The target is sperm-associated antigen 1-like, a protein from bony vertebrates, and the sequence here may be just one domain of it. The binding site lies mostly on helices, with a loop stretch near the end of the chain, and mixes hydrophobic and charged side chains.

Target sequence: MDATALTEREKVLVASREKDKGNEAFKANDYEEAVLYYTRSLSVLPTVAGYNNRAQSEIKLQHWHNALNDCQKVLEMEPDNMKALLRRATVLEQQGNYQNAAEDLRNVLQTEPQNITATV

The binder is a nanobody, which starts as: QVQLVESGGGLVQAGGSLRLSCAASGSTFSNLYIGWYRQAPGKQRDFLAVITRRGGTVYADSVKGRFTISRDNAKNTAYLQMNSLKVEDTAVYYCAAFYDGPDAGIYWGQGTQVTVSS

Predicted structure:
Amino acid sequence: MDATALTEREKVLVASREKDKGNEAFKANDYEEAVLYYTRSLSVLPTVAGYNNRAQSEIKLQHWHNALNDCQKVLEMEPDNMKALLRRATVLEQQGNYQNAAEDLRNVLQTEPQNITATV
Amino acid sequence: QVQLVESGGGLVQAGGSLRLSCAASGSTFSNLYIGWYRQAPGKQRDFLAVITRRGGTVYADSVKGRFTISRDNAKNTAYLQMNSLKVEDTAVYYCAAFYDGPDAGIYWGQGTQVTVSS
Repeated sequence: MDATALTEREKVLVASREKDKGNEAFKANDYEEAVLYYTRSLSVLPTVAGYNNRAQSEIKLQHWHNALNDCQKVLEMEPDNMKALLRRATVLEQQGNYQNAAEDLRNVLQTEPQNITATV
Repeated sequence: QVQLVESGGGLVQAGGSLRLSCAASGSTFSNLYIGWYRQAPGKQRDFLAVITRRGGTVYADSVKGRFTISRDNAKNTAYLQMNSLKVEDTAVYYCAAFYDGPDAGIYWGQGTQVTVSS
């Protein structure tokens, strides 16, 4: 798809639709298909949600380097993004980097100072 | 949904030891990251320790060498072993669990009181 031919509004709509297709594939455990749709979404509009969702799919596929790259993209955009920190910790732990994984988890605790929800 | 129940708090003399437990239910425990923090009255929440699913750990400088976080996945329980306790360690101690799913989040327990007397 030629993203230069779309208006900004059209880019948002197309990227959202492709991300939704990725979410459907992910729910069906079709993680390679999910990555394909998230990649299409990101080629139109780079978004935190797109990178985060692709990172999660890449983790399921055990594509650790790809997942790490996507987590780092999110953290460049939103340094305190909880999902990206949790997902980067997962990748770092798989690489044997337990200390840095634990540091990402410490950062999650420090950026979430209030209880998120009541029990149940 | 994850539920956490802390236990093991109580009154202890300075220099003494306590072991706190954090029992988890409602999700596969081996998938959880576990952390501990504390809050004394009128104070900000203090981070203490975190343990990854495979045993990586980070400690706050104030407790390093005195506190040890651990986990027993067979019992769905994490622990905080607290040695050489000081009056300054008096607080309500909370565990937290982190999970990565469609609605990734942090779950907190209700807390357990630790009181260190001189």

Residues are numbered sequentially along each chain, without an antibody numbering scheme. Each variant is compared with the parent, the best design so far. All structures and binding effects here come from a prediction model, not from laboratory experiments.

## Position 33 in CDR1

What does Y33F do? It is predicted to boost binding, and becomes the parent. Tyrosine hydrogen-bonds to target T90 and rests against L105. Phenylalanine gives up the bond, keeps L105 and adds A89, while binder G101 gains a backbone hydrogen bond to target R87. A purely hydrophobic ring seems to suit this patch.

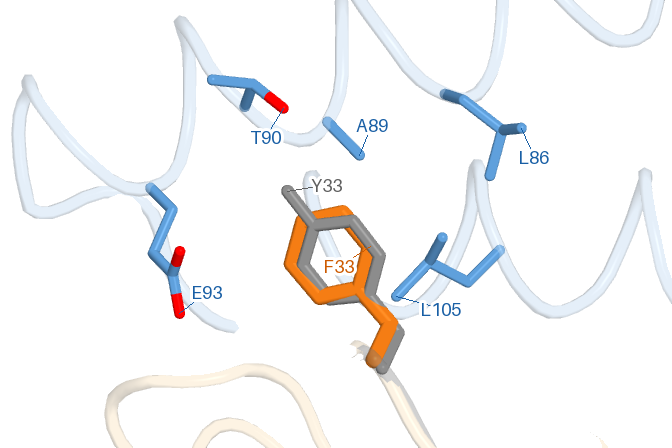
Y33F beside target A89, T90 and L105, with the old side chain gray, the new one orange and target residues blue. Only one of the repeated predictions is pictured each time, with dashes for its possible hydrogen bonds; only those that persist from model to model count as bonds in the text.

## Positions 58 and 100

How does V58D/D100N fare? The modelled interface improves, and both mutations carry forward. In CDR2, V58 lies against target Q99, A102 and E103; aspartate forms a salt bridge with target R106, despite the like charge of E103 nearby. In CDR3, D100 only grazes target Q56 in this parent, whereas asparagine hydrogen-bonds to target R87 and T90. Either mutation could account for the gain.

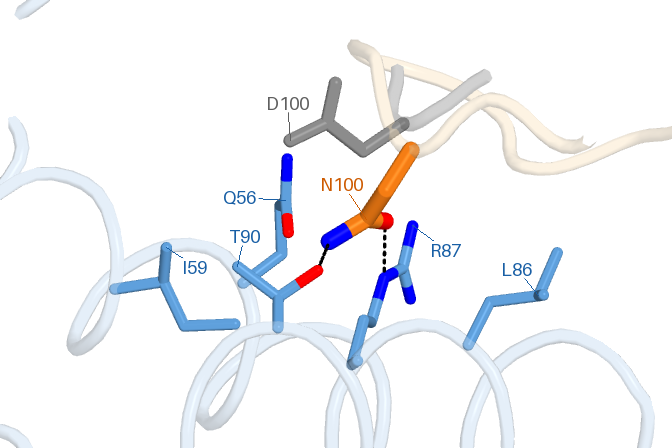
D100N with target Q56, R87 and T90.

## Positions 33 and 104

What about F33N/A104S? This variant scores far below the parent. The small, polar asparagine keeps target L105 but loses A89, and serine in CDR3 gives up alanine's contact with target K83. Framework residue R45 also loses its hydrogen bond to the target L109 backbone. Losing the ring is a plausible cause, though it is not isolated.

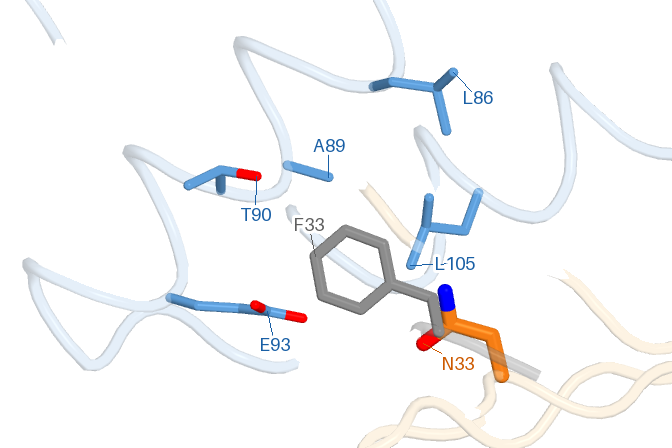
F33N near target A89 and L105.

## Position 50 in CDR2

Is there room for V50I? Computed binding goes down. Isoleucine touches target A102 and L105 just as valine does, but the pose shifts, and the binder's R45 and F47 both lose hold of target L109. The extra carbon may be enough to unseat the framework.

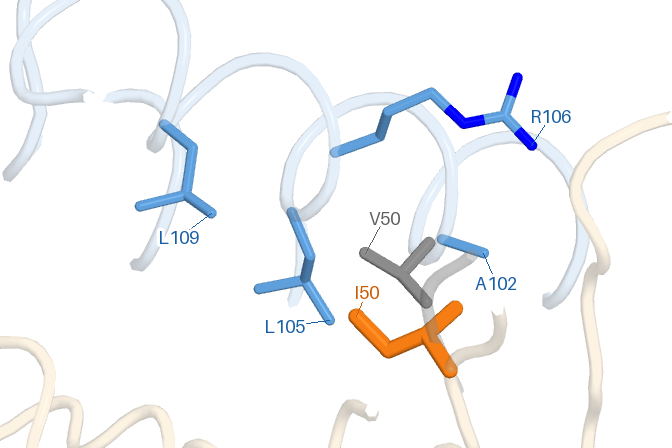
V50I among target A102, L105, R106 and L109.

## Positions 52 and 105

What happens with T52I/G105I? The predicted effect is negative. In CDR2, isoleucine adds contact with target Y98 but cannot make threonine's hydrogen bond to target E93. Binder position 105 stays peripheral, while the binder's I106 and W108 lose contact with target E112. The missing hydroxyl may matter, as may replacing a flexible glycine.

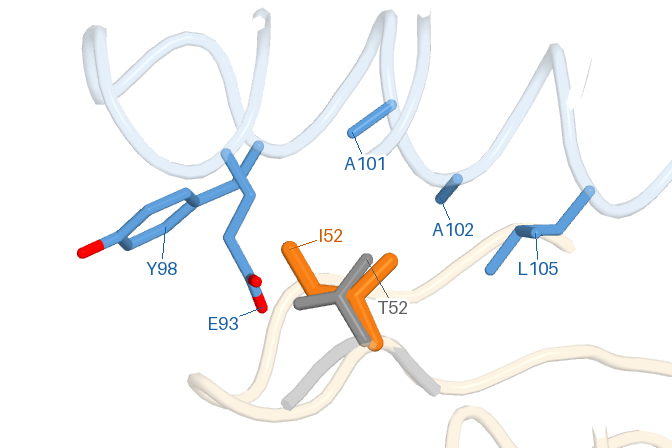
T52I with target E93, Y98, A101 and A102.

## Positions 50 and 51

Does V50I/I51R help? The modelled interface deteriorates. Binder I50 again keeps valine's partners, and R51 finds no stable contact where isoleucine brushed target L105. The binder's R45, F47 and F98 all lose target L109. This resembles V50I alone, so the arginine's own effect is unclear.

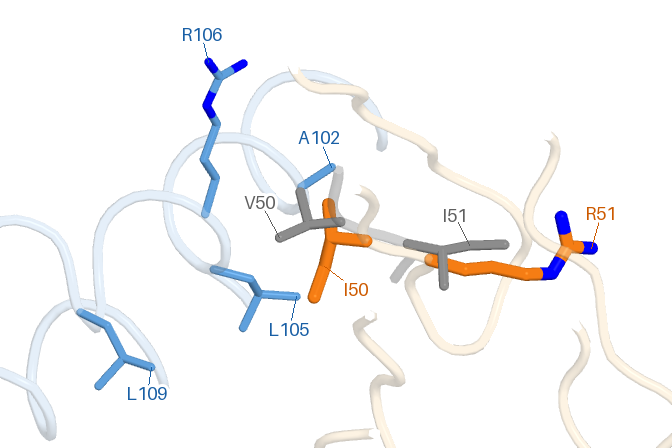
V50I/I51R near target A102, L105 and L109.

## Positions 52 and 103

And T52S/D103N? Computed binding drops sharply. Serine keeps the hydrogen bond to target E93 but loses threonine's packing against E93, A101 and A102. In CDR3, the neutral asparagine drops aspartate's salt bridge to target K83, and binder A104 leaves K83 too. Either loss could contribute.

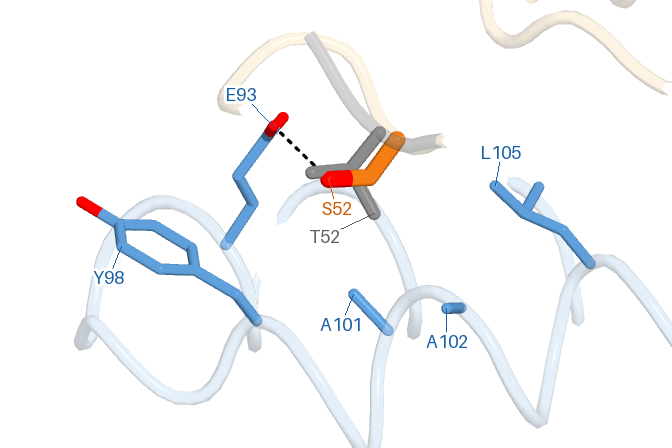
T52S facing target E93, A101 and A102.

## Position 98 in CDR3

What does F98M bring? The variant scores above the parent and replaces it. Phenylalanine sits against target L86, L105, V108 and L109, and methionine keeps all but L109. Binder T52 gains target L105, while N100 loses its bond to target T90. The contacts do not explain the gain, though a flexible chain may fit this hydrophobic patch more easily than a rigid ring.

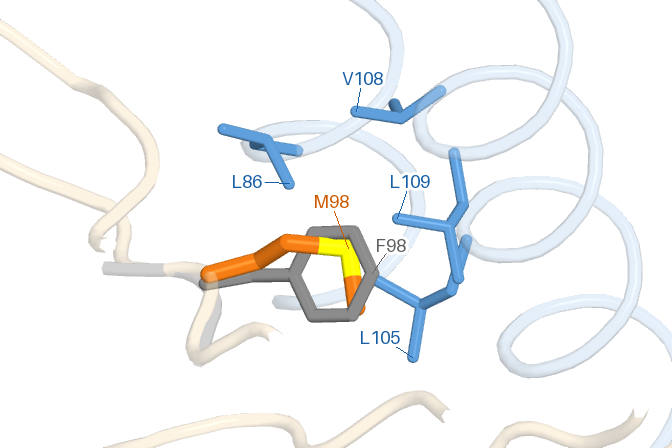
F98M among target L86, L105, V108 and L109.

## Position 58 in CDR2

How does D58T compare? Computed binding is about level, so the parent stays. Threonine gives up the salt bridge to target R106 but still touches that residue, and replaces the like-charge approach to target E103 with a hydrogen bond. The trade appears even, suggesting that the salt bridge is dispensable.

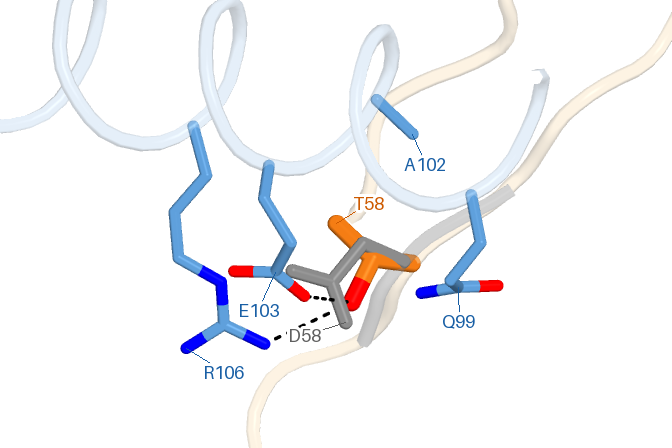
D58T with target A102, E103 and R106.

## Another ring at 33

What about F33W? The predicted effect is neutral, and phenylalanine stays. Tryptophan keeps target A89 and L105, extends to L86 and T90, and hydrogen-bonds to E93. There is apparently room for a larger ring, but extra contacts need not improve a design.

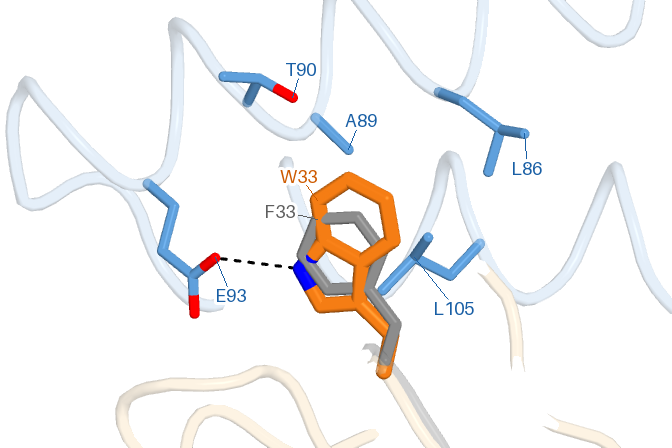
F33W with target L86, A89, T90, E93 and L105.

## Positions 103 and 104

Does D103H/A104G change anything? It scores about the same as the parent and is not kept. In this parent, binder D103 only skims target K83 and R87, and histidine is similarly marginal. Glycine loses alanine's packing against K83, while binder W108 gains a hydrogen bond to the target P113 backbone. This part of CDR3 looks fairly tolerant.

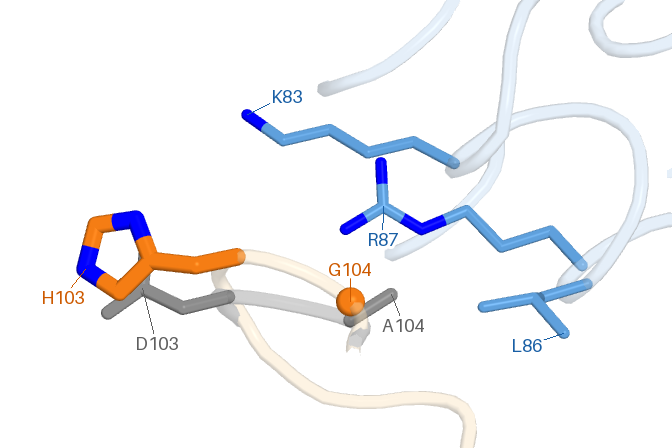
D103H/A104G near target K83, L86 and R87.

## Positions 33 and 51

How does F33I/I51V do? The modelled interface deteriorates badly. Binder I33 touches target L105 but misses A89, and V51 loses isoleucine's faint contact with L105. As in the asparagine variant, a large drop accompanies removal of the ring at 33. Hydrophobicity alone may be insufficient there, although both variants carry a second mutation.

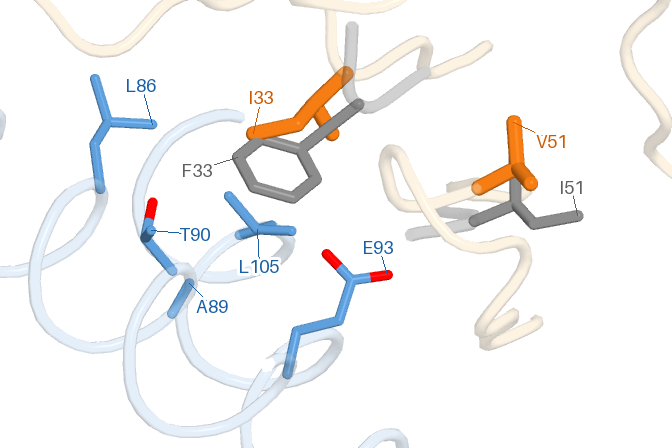
F33I/I51V near target A89 and L105.

## Positions 35 and 54

What is the effect of G35R/R54E? The pair is predicted to diminish binding. In CDR1, glycine hardly meets the target, while arginine hydrogen-bonds to the backbone of target L105, R106 and V108. In CDR2, glutamate loses arginine's bond to target Q94 and puts a negative charge beside target E93. The binder's Y37 and R45 lose hydrogen bonds too. Repulsion at 54 and crowding at 35 are both plausible.

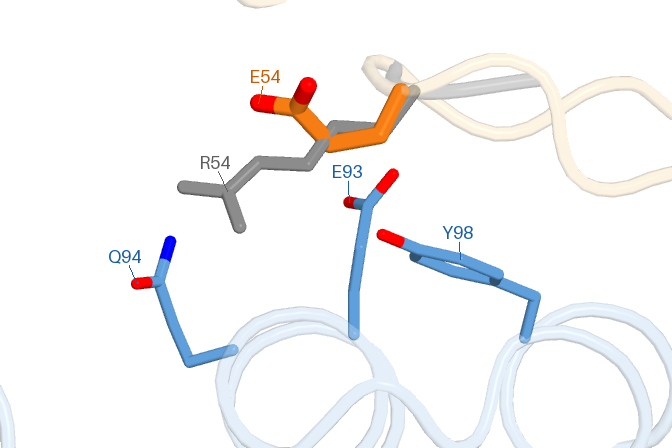
R54E beside target E93, Q94 and Y98.

## A ring at 50

How does V50F fare? It scores far below the parent. Phenylalanine keeps target A102 and L105 but trades L109 for R106. Binder Y37 loses its hydrogen bond to target Q114, and R45 its bonds to the target backbone at L109 and E112. Together with V50I, this suggests that bulk at 50 pries the framework away.

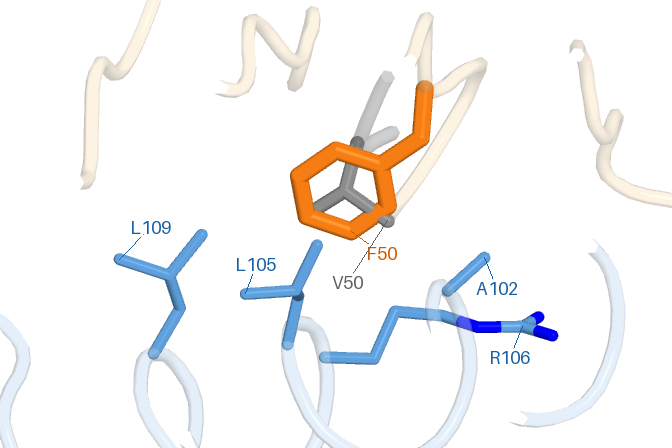
V50F among target A102, L105, R106 and L109.

## Position 57 in CDR2

Does T57V matter? Computed binding is essentially unchanged, and threonine stays. The two similarly shaped side chains only graze target Q99 and A102, so the hydroxyl probably does little for the interface.

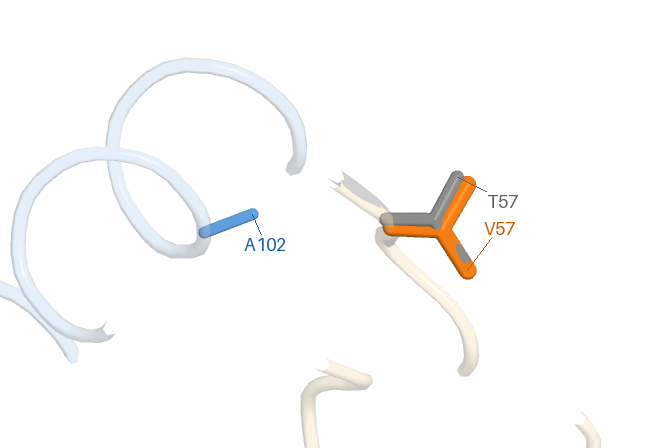
T57V near target A102.

## Positions 56 and 96

What does G56T/A96F do? The predicted effect is strongly negative. Both positions start with only faint contacts; threonine in CDR2 now meets target Y98, and phenylalanine at the base of CDR3 meets target L109. Meanwhile, the binder's F33, F47 and T52 lose target A89, Q110 and A101, respectively. The added bulk may disturb the fit, but the two effects cannot be separated.

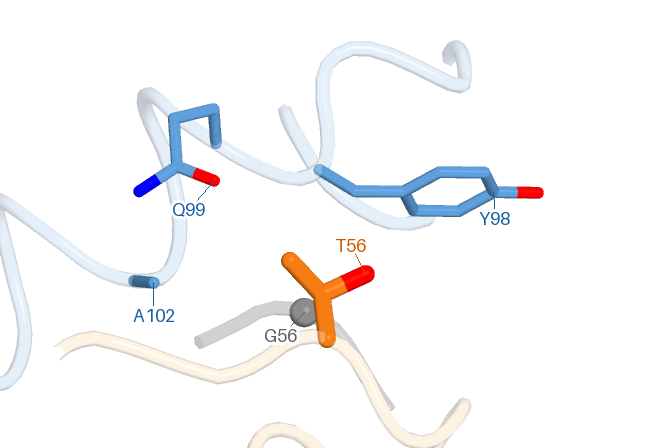
G56T with target Y98, Q99 and A102.

## What this target wants

The best design is Y33F/V58D/F98M/D100N. It scores far above the start, and its interface is predicted with confidence.

Final sequence: QVQLVESGGGLVQAGGSLRLSCAASGSTFSNLFIGWYRQAPGKQRDFLAVITRRGGTDYADSVKGRFTISRDNAKNTAYLQMNSLKVEDTAVYYCAAMYNGPDAGIYWGQGTQVTVSS

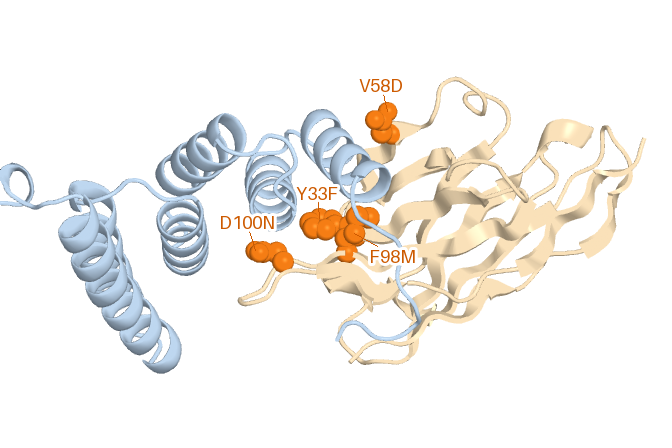
The final complex, with the target pale blue, the binder pale orange and the side chains that differ from the start as orange spheres.

The predictions favor a close hydrophobic fit over target L86, A89, L105, V108 and L109. On the binder, that means phenylalanine or tryptophan at 33, a compact valine at 50 and methionine at 98. The framework's Y37, R45, F47 and W108 hold the target from L109 into the following loop, and variants that score lower often loosen that hold.

Around this core, the predictions favor polar partners: binder T52, R53 and R54 at target E93, aspartate or threonine at 58 between target E103 and R106, and N100 at target R87, though N100 was never tested alone. Binder positions 57, 103 and 104 tolerate some change.

The clearest thing to avoid is a larger side chain at binder position 50. Evidence from paired mutations also argues against removing the ring at 33, replacing T52, placing a negative charge at 54, or adding bulk at 35, 56 and 96.